# Substitutions in a nanobody against a hydrolase-like domain

The surface this nanobody covers is a strand of the target, the loop leading into it and parts of two flanking helices. It offers backbone groups for hydrogen bonding, small hydrophobic patches and acidic side chains. The target is a KANL3/Tex30 alpha/beta hydrolase-like domain-containing protein from Mycobacteriales.

Target sequence, possibly one domain of the protein: MSSVSEFDVSDDDGGASEDRVVGTLHRPDADPRAVVVLAHGAGANREATILVAVADELCARGLAVARIDLPYRQRRPKGPPSPSGAGRDRDGIRAATAHVGAVVDRDVPVFVGGHSYGGRQASMVAAESPGLVDGLILTSYPLHPPGKPDRLRTEHFPEIDCGVVVVHGASDPFATHDELVAALELVPGPTTLVEIAGVGHDLRPDRKPVAALTGDAVFAALF

Starting nanobody: QVQLVESGGGLVQPGGSLRLSCAASGFDLGSYFATWVRQAPGKGPEWIATILRNGNTLYDDSTKGRFTISRDNAKNTLYLQMTSLKPEDTALYYCAKEKILVIGPPFPPFYYRGPGTQVTVSS

Here is the predicted structure of the unmutated complex.
């Protein structure tokens, strides 16, 4: 029987609550085959439907999965993060990853990812921290602001040499299919793009088999 | 020059088997995602199976269990073993290489492919 537990990583590198990461760890029945850390989008928290759906799926398939509230969510219970705080959000992902790795205490692959903003921060963690991340799981990567296709968020892509799974809704205003494929050419690591017809940025995991398709891609591509 | 050339098609009776080959030249097949696609008369292209760079495989549900994709790196050749063939499997079969694996519709028009080999399943 799988289990769910809460954790609070209050790193005191500055002593402030703004560096704190709170999360929910899903543990499978068997010894985990990997550790996964998933972060939420800009307007959400760790209870976002997409994060829960993916975490449940991957845990059912034998992975230890943590859904986290990014550090900015501790300071701001609602609304988007400040751009100046993105570095602390990435530190939070690193801290959660270290914590979950220690709790699982096995030499297994480490995957990080998340939805939208959280996925973007996770991809930057992979680019900035060589050897830390064995794979990325990115749902609804926010390639550019809606209506601003020349404002690409890809500067770090050339530094990502781990495996990457991207899950994209065909109607997502943050990227067209062609834009996303072209941008992903910049990633040296092996990249798999899962296209979901009939949905946009929220992916509607309640209406489409998004979690199952994500699990299939993760187990084919990242293992 | 990058080339993909399919072979092994032909006429076969329902329930029969065929093995398709895709000879790759100008690149190392094992360094890419390699895919079998088919196109029946009057229909759009249909993804069948992909072998990933790490050797893992993915299959479309309609042919899963009947079709097997494999790769021989020494011969730089991709294969599709087809069994329990049905009339609805009649199509032009071609292989494609991909730098980025795309799963799901719409099937992308940009992947490089060969000219195809015809498979006809008929009494």
């Amino acid at each position: 029987m799988s289990s769910v537990s809460e954790f609070d990583v209050s790193d005191d590198d500055g002593g402030a609550s703004e560096d704190r990461v709170v999360g929910t760890l899903h543990r499978p029945d068997a010894d985990p085959r990997a550790v996964v850390v998933l972060a939420h989008g800009a307007g959400a928290n760790r209870e976002a439907t997409i994060l829960v759906a993916v975490a449940d799926e991957l845990c059912a398939r034998g992975l230890a999965v943590a859904r986290i509230d990014l550090p900015y969510r501790q300071r701001r219970p609602k609304g988007p993060p400040s751009p100046s705080g993105a570095g602390r959000d990435r530190d939070g992902i690193r801290a959660a990853t270290a914590h979950v790795g220690a709790v699982v205490d096995r030499d297994v692959p480490v995957f990080v990812g998340g939805h939208s903003y959280g996925g973007r921060q996770a991809s930057m963690v992979a680019a900035e921290s060589p050897g830390l991340v064995d794979g990325l799981i990115l749902t609804s990567y926010p390639l550019h602001p809606p209506g601003k296709p020349d404002r690409l968020r890809t500067e770090h892509f050339p530094e990502i040499d781990c495996g990457v799974v991207v899950v994209h809704g065909a109607s997502d205003p943050f990227a067209t299919h062609d834009e996303l494929v072209a941008a992903l050419e910049l990633v040296p690591g092996p990249t798999t793009l899962v296209e979901i017809a009939g949905v946009g940025h929220d992916l509607r995991p309640d209406r489409k088999p998004v979690a199952a398709l994500t699990g299939d891609a993760v187990f084919a591509a990242l293992f | 020059q990058v080339q993909l050339v399919e072979s092994g098609g032909g006429l076969v009776q329902p329930g029969g088997s065929l093995r398709l080959s895709c000879a790759a030249s100008g690149f190392d097949l094992g360094s890419y995602f390699a895919t079998w696609v088919r196109q029946a008369p009057g229909k759009g292209p249909e993804w069948i199976a992909t072998i990933l760079r790490n050797g893992n495989t993915l299959y479309d549900d309609s042919t899963k269990g009947r079709f097997t994709i494999s790769r021989d790196n020494a011969k730089n050749t991709l294969y599709l073993q087809m069994t329990s063939l049905k009339p609805e499997d009649t199509a032009l079969y071609y292989c494609a290489k991909e730098k980025i694996l795309v799963i799901g519709p719409p099937f992308p028009p940009f992947y490089y492919r060969g000219p195809g080999t015809q498979v006809t399943v008929s009494s």

Numbering runs sequentially along each chain and follows no antibody scheme. Of the binder's three recognition loops, CDR3 pairs with the target's Thr191–Glu195 strand and reaches the helix carrying Glu185, CDR1 meets target Pro190, and CDR2 covers the helix end at target Ala220.

Each candidate makes substitutions in the template, the best nanobody so far. All structures and binding effects here are computed, and only experiments could confirm them.

## Candidate 1: isoleucine 100 and leucine 101 to asparagine

Binder Ile100 rests against target Val181, Leu184, Glu185 and Thr191. Binder Leu101 lies on target Thr192 and pairs its backbone with Thr191 and Leu193. What happens when both become asparagine?

Prediction: The pair is predicted to weaken binding greatly, and the template stays. No reliable bound structure emerges. Polar amides probably replace the hydrophobic packing poorly, though the two effects cannot be separated.

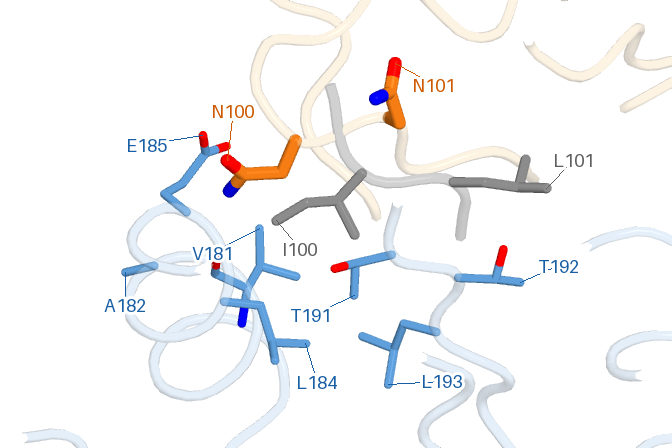
Asparagines 100 and 101 are laid onto the template's pose, with old side chains gray, new ones orange, and target residues including Val181, Leu184 and Thr192 blue. Throughout, dashed lines are the polar contacts of just the one model drawn; the description keeps to bonds found in a majority of the models.

## Candidate 2: isoleucine 100 to phenylalanine, proline 105 to leucine

Binder Ile100 sits between the target's helix and strand, while binder Pro105 grazes target Glu195 and Ala197. How do two larger hydrophobic residues fare?

Prediction: This candidate is far less likely to bind, by the model, and is dropped. Its placement is uncertain. The ring may crowd the helix, or losing proline may loosen CDR3.

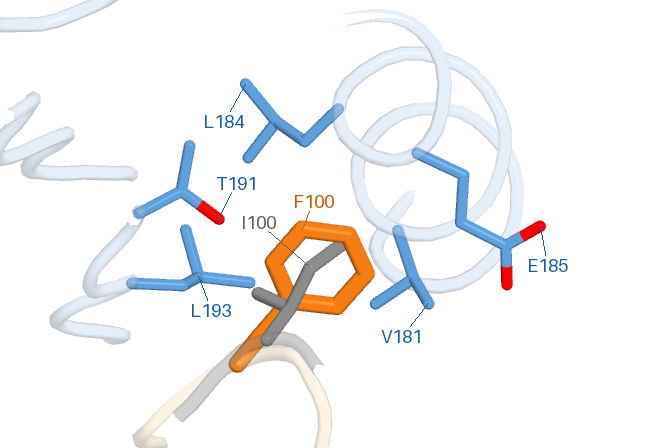
Isoleucine 100 to phenylalanine is shown beside target Val181, Leu184 and Glu185.

## Candidate 3: arginine 53 to asparagine

In CDR2, Arg53 leans on target Pro190. What does a shorter, uncharged side chain do?

Prediction: Predicted binding is essentially unchanged, so the template keeps arginine. Asn53 still meets target Pro190, suggesting that this contact needs neither length nor charge. Target Thr191 loses its contact with binder Ile100 but, like target Val187, gains a hydrogen bond to binder Lys99.

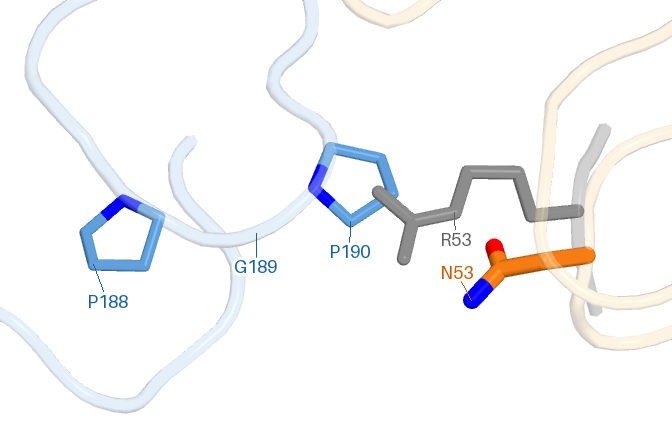
Arginine 53 to asparagine is shown with target Pro188, Gly189 and Pro190.

## Candidate 4: isoleucine 100 to leucine, phenylalanine 110 to histidine

Binder Ile100 covers target Val181 and Leu184, whereas Phe110 in CDR3 has no lasting target contact. What follows from an isomer at 100 and a more polar ring at 110?

Prediction: Together they are predicted to diminish binding sharply, and neither is kept. The model finds no dependable pose. Branching at 100 may matter, or Phe110 may support the loop.

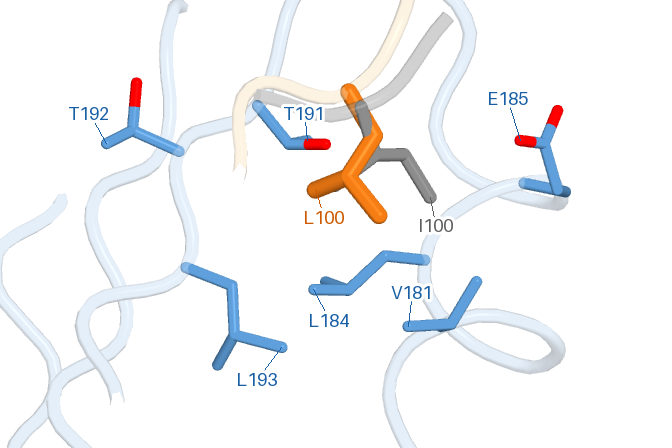
Isoleucine 100 to leucine appears near target Val181, Leu184 and Thr191.

## Candidate 5: isoleucine 100 to tryptophan, valine 102 to alanine

Binder Val102 touches target His177 and Leu193, next to the patch under binder Ile100. What if position 100 grows while 102 shrinks?

Prediction: Binding is predicted to weaken greatly, leaving the template in place. With no trustworthy pose, crowding by tryptophan and lost packing at alanine remain only possibilities.

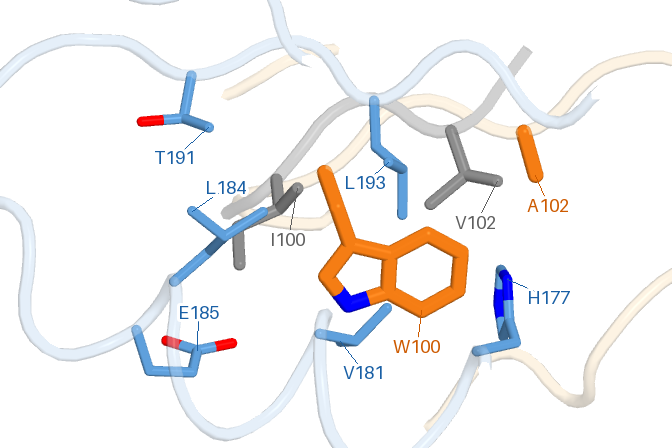
Tryptophan 100 and alanine 102 are laid onto the template's pose near target His177, Val181 and Leu193.

## Candidate 6: asparagine 56 and phenylalanine 110 to methionine

Asn56 in CDR2 rests on target Ala220 and hydrogen-bonds to its backbone; binder Phe110 makes no consistent contact. How do two methionines compare?

Prediction: By the model, this candidate is much less likely to bind, and it is set aside without a settled pose. Methionine cannot reproduce the amide's hydrogen bond, but losing Phe110 may also contribute.

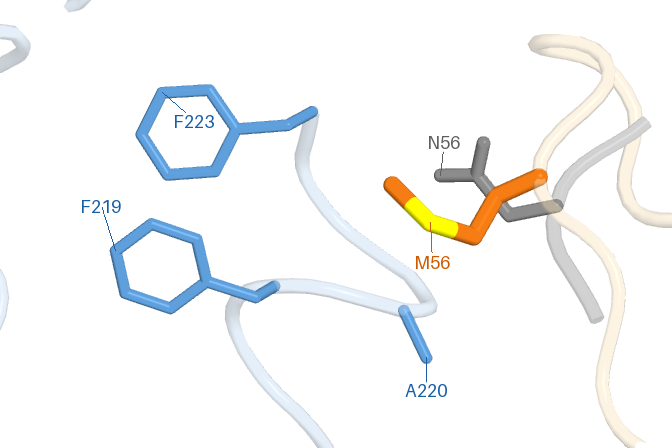
Asparagine 56 to methionine is shown with target Phe219, Ala220 and Phe223.

## Candidate 7: arginine 53 and lysine 99 to asparagine

Binder Arg53 touches target Pro190. Lys99 in CDR3 lies against target Glu185, forming a salt bridge and a hydrogen bond to its backbone. What does removing both positive charges do?

Prediction: It is predicted to diminish binding, and the template stands. Both asparagines only brush the target. Since the substitution at 53 is neutral alone, losing lysine's reach and charge is the likely cause.

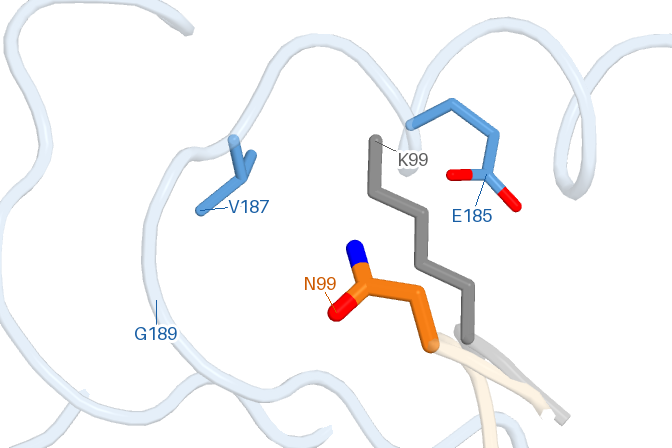
Lysine 99 to asparagine appears beside target Glu185, Val187 and Gly189.

## Candidate 8: proline 106 to glutamate, proline 109 to histidine

In CDR3, Pro106 skims target Glu195, and Pro109 has no regular target contact. What comes of replacing both prolines?

Prediction: The pair is predicted to strengthen binding and enters the template. The contacts do not explain why: Glu106 sits near the like charge of target Glu195, His109 makes no lasting contact, and binder Asn56 and Val102 lose some packing.

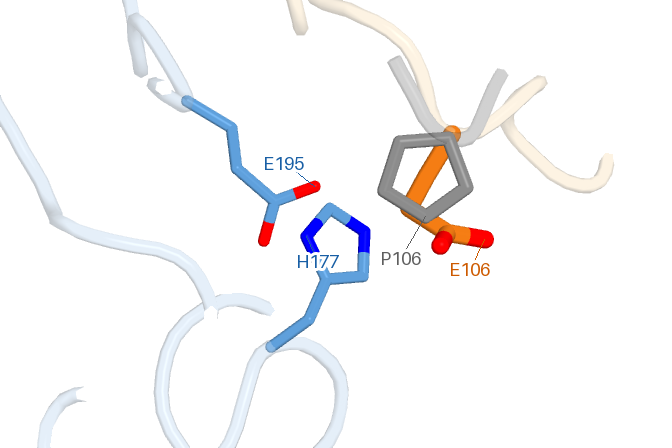
Proline 106 to glutamate is shown with target His177 and Glu195.

## Candidate 9: phenylalanine 33 to glutamine, isoleucine 100 to tyrosine

Phe33 in CDR1 covers target Pro190 and Thr191, and binder Ile100 sits against the neighboring helix. What if one position loses a ring and the other gains one?

Prediction: These substitutions are predicted to weaken binding severely and are discarded. No convincing pose results. Tyrosine may be too bulky, and glutamine may cover the proline poorly.

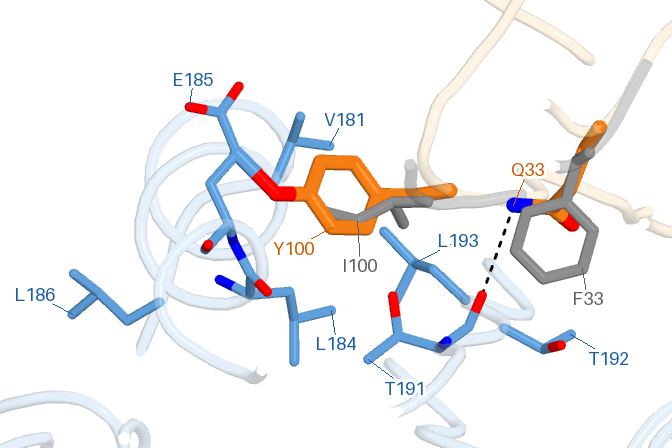
Tyrosine 100 and glutamine 33 are shown with target residues including Leu184, Glu185 and Thr191.

## Candidate 10: arginine 53 to asparagine, glutamate 98 to serine

Binder Arg53 rests on target Pro190, while Glu98 in CDR3 has no stable target contact. How does making both smaller and neutral turn out?

Prediction: The combination is predicted to boost binding, and both substitutions are carried forward. Asn53 keeps the proline contact. Binder Lys99 gains a salt bridge to target Glu185 and backbone pairing with Thr191, while binder Asn56 bonds to the backbone of target Phe219. Removing a neighboring negative charge may free Lys99, though Ser98 is never tested alone.

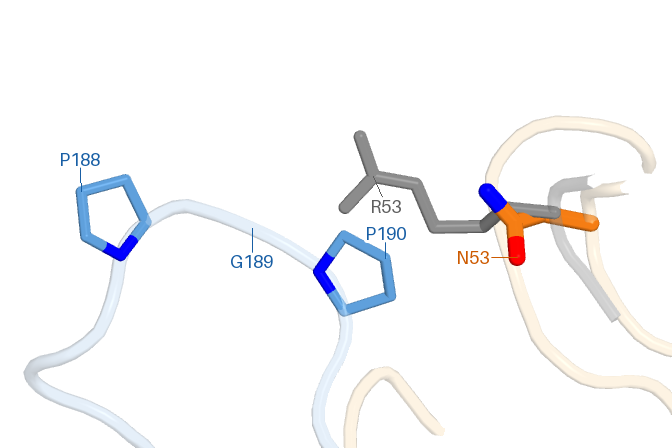
Arginine 53 to asparagine appears beside target Pro188, Gly189 and Pro190.

## Candidate 11: asparagine 54 to phenylalanine, isoleucine 100 to leucine

Asn54 in CDR2 hydrogen-bonds to the backbone of target Ala220, and binder Ile100 contacts target Val181, Leu184 and Glu185. What do phenylalanine and leucine bring?

Prediction: The candidate is far less likely to bind, by the model, and is not kept. Phe54 trades the hydrogen bond for packing against target Ala221, Leu222 and Phe223. Leu100 meets target Val181 and Thr191 but leaves Leu184 and Glu185, and binder Lys99 loses its salt bridge. The new packing apparently cannot offset these losses.

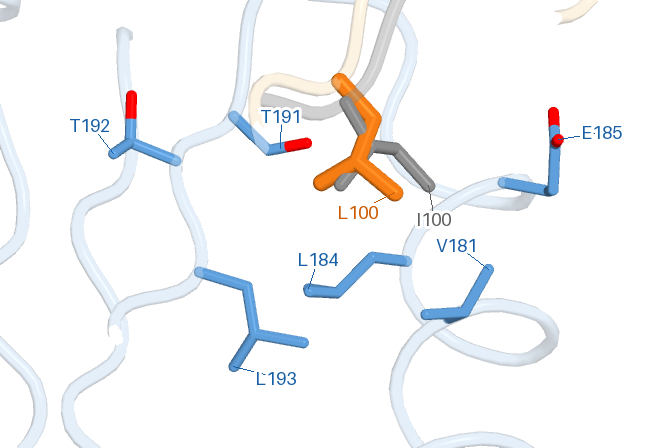
Isoleucine 100 to leucine is shown with target Val181, Leu184, Glu185 and Thr191.

## Candidate 12: isoleucine 103 to valine, glycine 104 to leucine

Binder Ile103 lies on target Val194 and pairs its backbone with Leu193 and Glu195. Binder Gly104 just reaches that glutamate. What happens when bulk moves from 103 to 104?

Prediction: Binding is predicted to diminish greatly, so the template stays. Val103 loses the backbone bond to target Glu195, and Leu104 makes only glancing contacts. Replacing flexible glycine may distort the strand pairing, though valine could share responsibility.

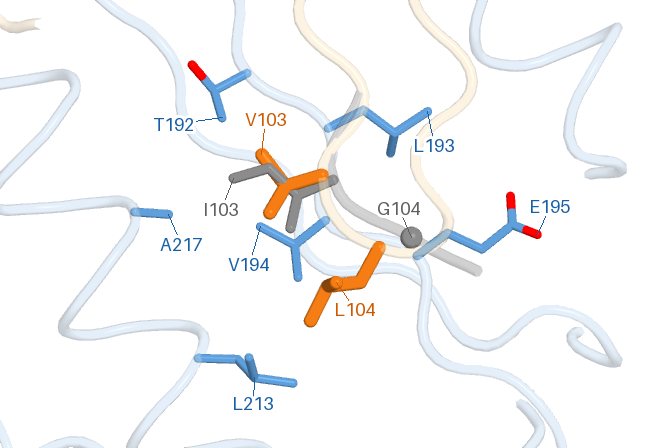
Valine 103 and leucine 104 are shown with target Leu193, Val194, Glu195 and Leu213.

## Candidate 13: lysine 99 to asparagine

Binder Lys99 now packs and forms a salt bridge with target Glu185, and hydrogen-bonds to the backbones of Glu185, Val187 and Thr191. How does asparagine compare in this template?

Prediction: It is predicted to weaken binding, and lysine remains. Asn99 bonds to the backbones of target Val187, Pro188, Gly189 and Thr191 but leaves Glu185. As in candidate 7, a long, positive side chain seems better suited to this acidic helix end.

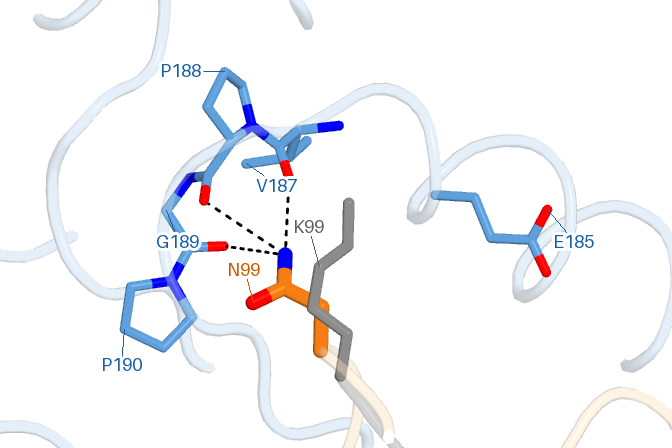
Lysine 99 to asparagine appears with target Glu185, Val187, Pro188 and Gly189.

## Candidate 14: phenylalanine 33 to histidine

Binder Phe33 lies against target Pro190 and Thr191. What does a smaller, polar ring do here?

Prediction: Histidine is predicted to strengthen binding and joins the template. It stays on target Pro190 and hydrogen-bonds to the Thr191 backbone, while binder Ile103 gains contact with target Thr192. The benefit probably comes from a ring that can both pack and satisfy a backbone group.

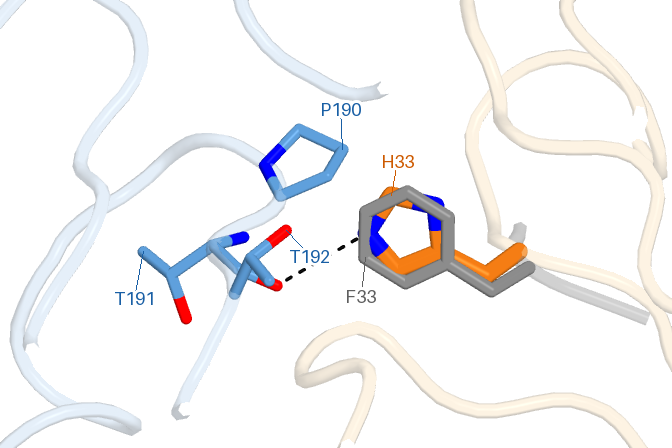
Phenylalanine 33 to histidine is shown beside target Pro190, Thr191 and Thr192.

## Candidate 15: isoleucine 100 to lysine, isoleucine 103 to threonine

Binder Ile100 covers the target helix at Val181 and Leu184. Binder Ile103 pairs with the target strand and rests on its Thr192 and Val194. What if both become polar?

Prediction: The pair is predicted to diminish binding steeply and is rejected. The nanobody shifts, Lys100 finds no lasting partner, and Thr103 keeps only its backbone bond to target Glu195. Binder His33 and Asn54 also lose hydrogen bonds, suggesting that hydrophobic packing helps position the whole interface.

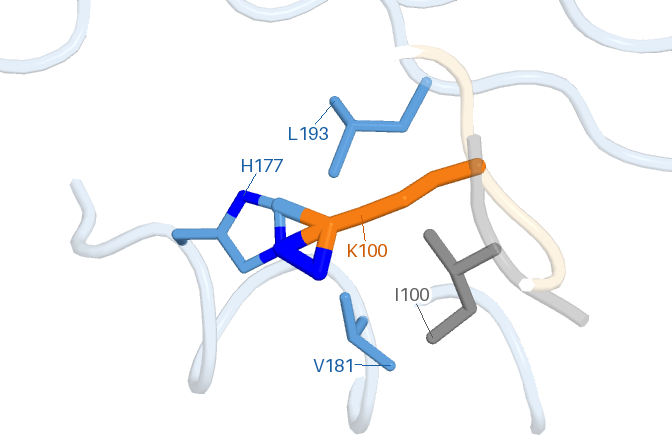
Isoleucine 100 to lysine is shown near target His177, Val181 and Leu193, with the old binder laid onto the new pose.

## Candidate 16: asparagine 54 to methionine

Binder Asn54 hydrogen-bonds to the backbones of target Ala220 and Ala221. How does a flexible hydrophobic side chain fare there?

Prediction: This candidate is less likely to bind, by the model, so asparagine stays. Met54 only grazes target Ala221, Leu222 and Phe223. Consistent with candidate 11, this helix end appears to prefer a hydrogen-bonding partner.

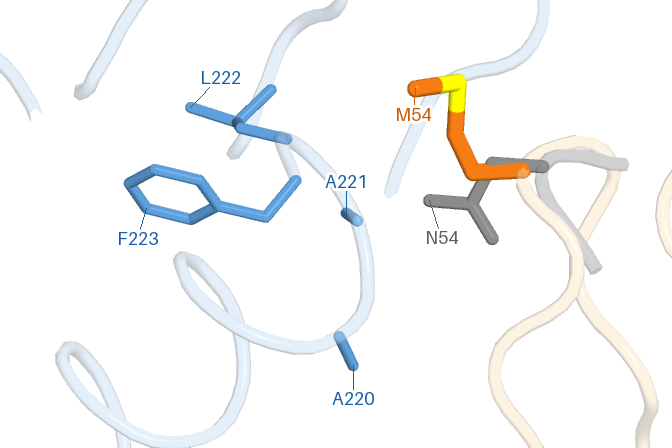
Asparagine 54 to methionine appears with target Ala220, Ala221, Leu222 and Phe223.

## What this target wants from a binder

The best design is candidate 14, predicted to bind far more strongly than the starting nanobody. It carries His33, Asn53, Ser98, Glu106 and His109.

Final sequence: QVQLVESGGGLVQPGGSLRLSCAASGFDLGSYHATWVRQAPGKGPEWIATILNNGNTLYDDSTKGRFTISRDNAKNTLYLQMTSLKPEDTALYYCAKSKILVIGPEFPHFYYRGPGTQVTVSS

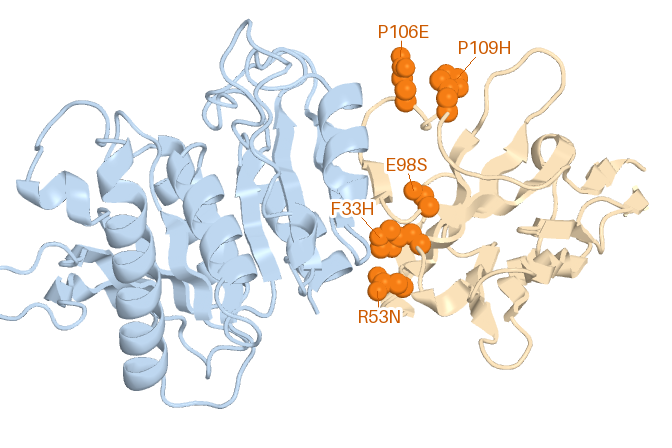
The final complex shows the target in pale blue, the binder in pale orange and side chains that differ from the start as orange spheres.

The predictions favor a CDR3 whose backbone at 99, 101 and 103 pairs with target Thr191, Leu193 and Glu195, with hydrophobic side chains from binder positions 100 to 103. They favor keeping isoleucine at 100, against target Val181 and Leu184. Every candidate replacing it is predicted to bind far more weakly, although each also carries a second substitution.

Around this core, the model prefers side chains that hydrogen-bond to target backbone: histidine at binder position 33, lysine at 99 beside target Glu185, and asparagine at 54 and, less certainly, 56. Binder Leu52 and Leu58 add hydrophobic cover at target Ala220. Asn53 with Ser98, and Glu106 with His109, are supported as gains only in pairs.

The predictions argue against a short, neutral residue at 99 and hydrophobic residues at 54. More tentatively, they discourage adding bulk at 104 or replacing binder Phe110, which rests on target Val181 in the final complex.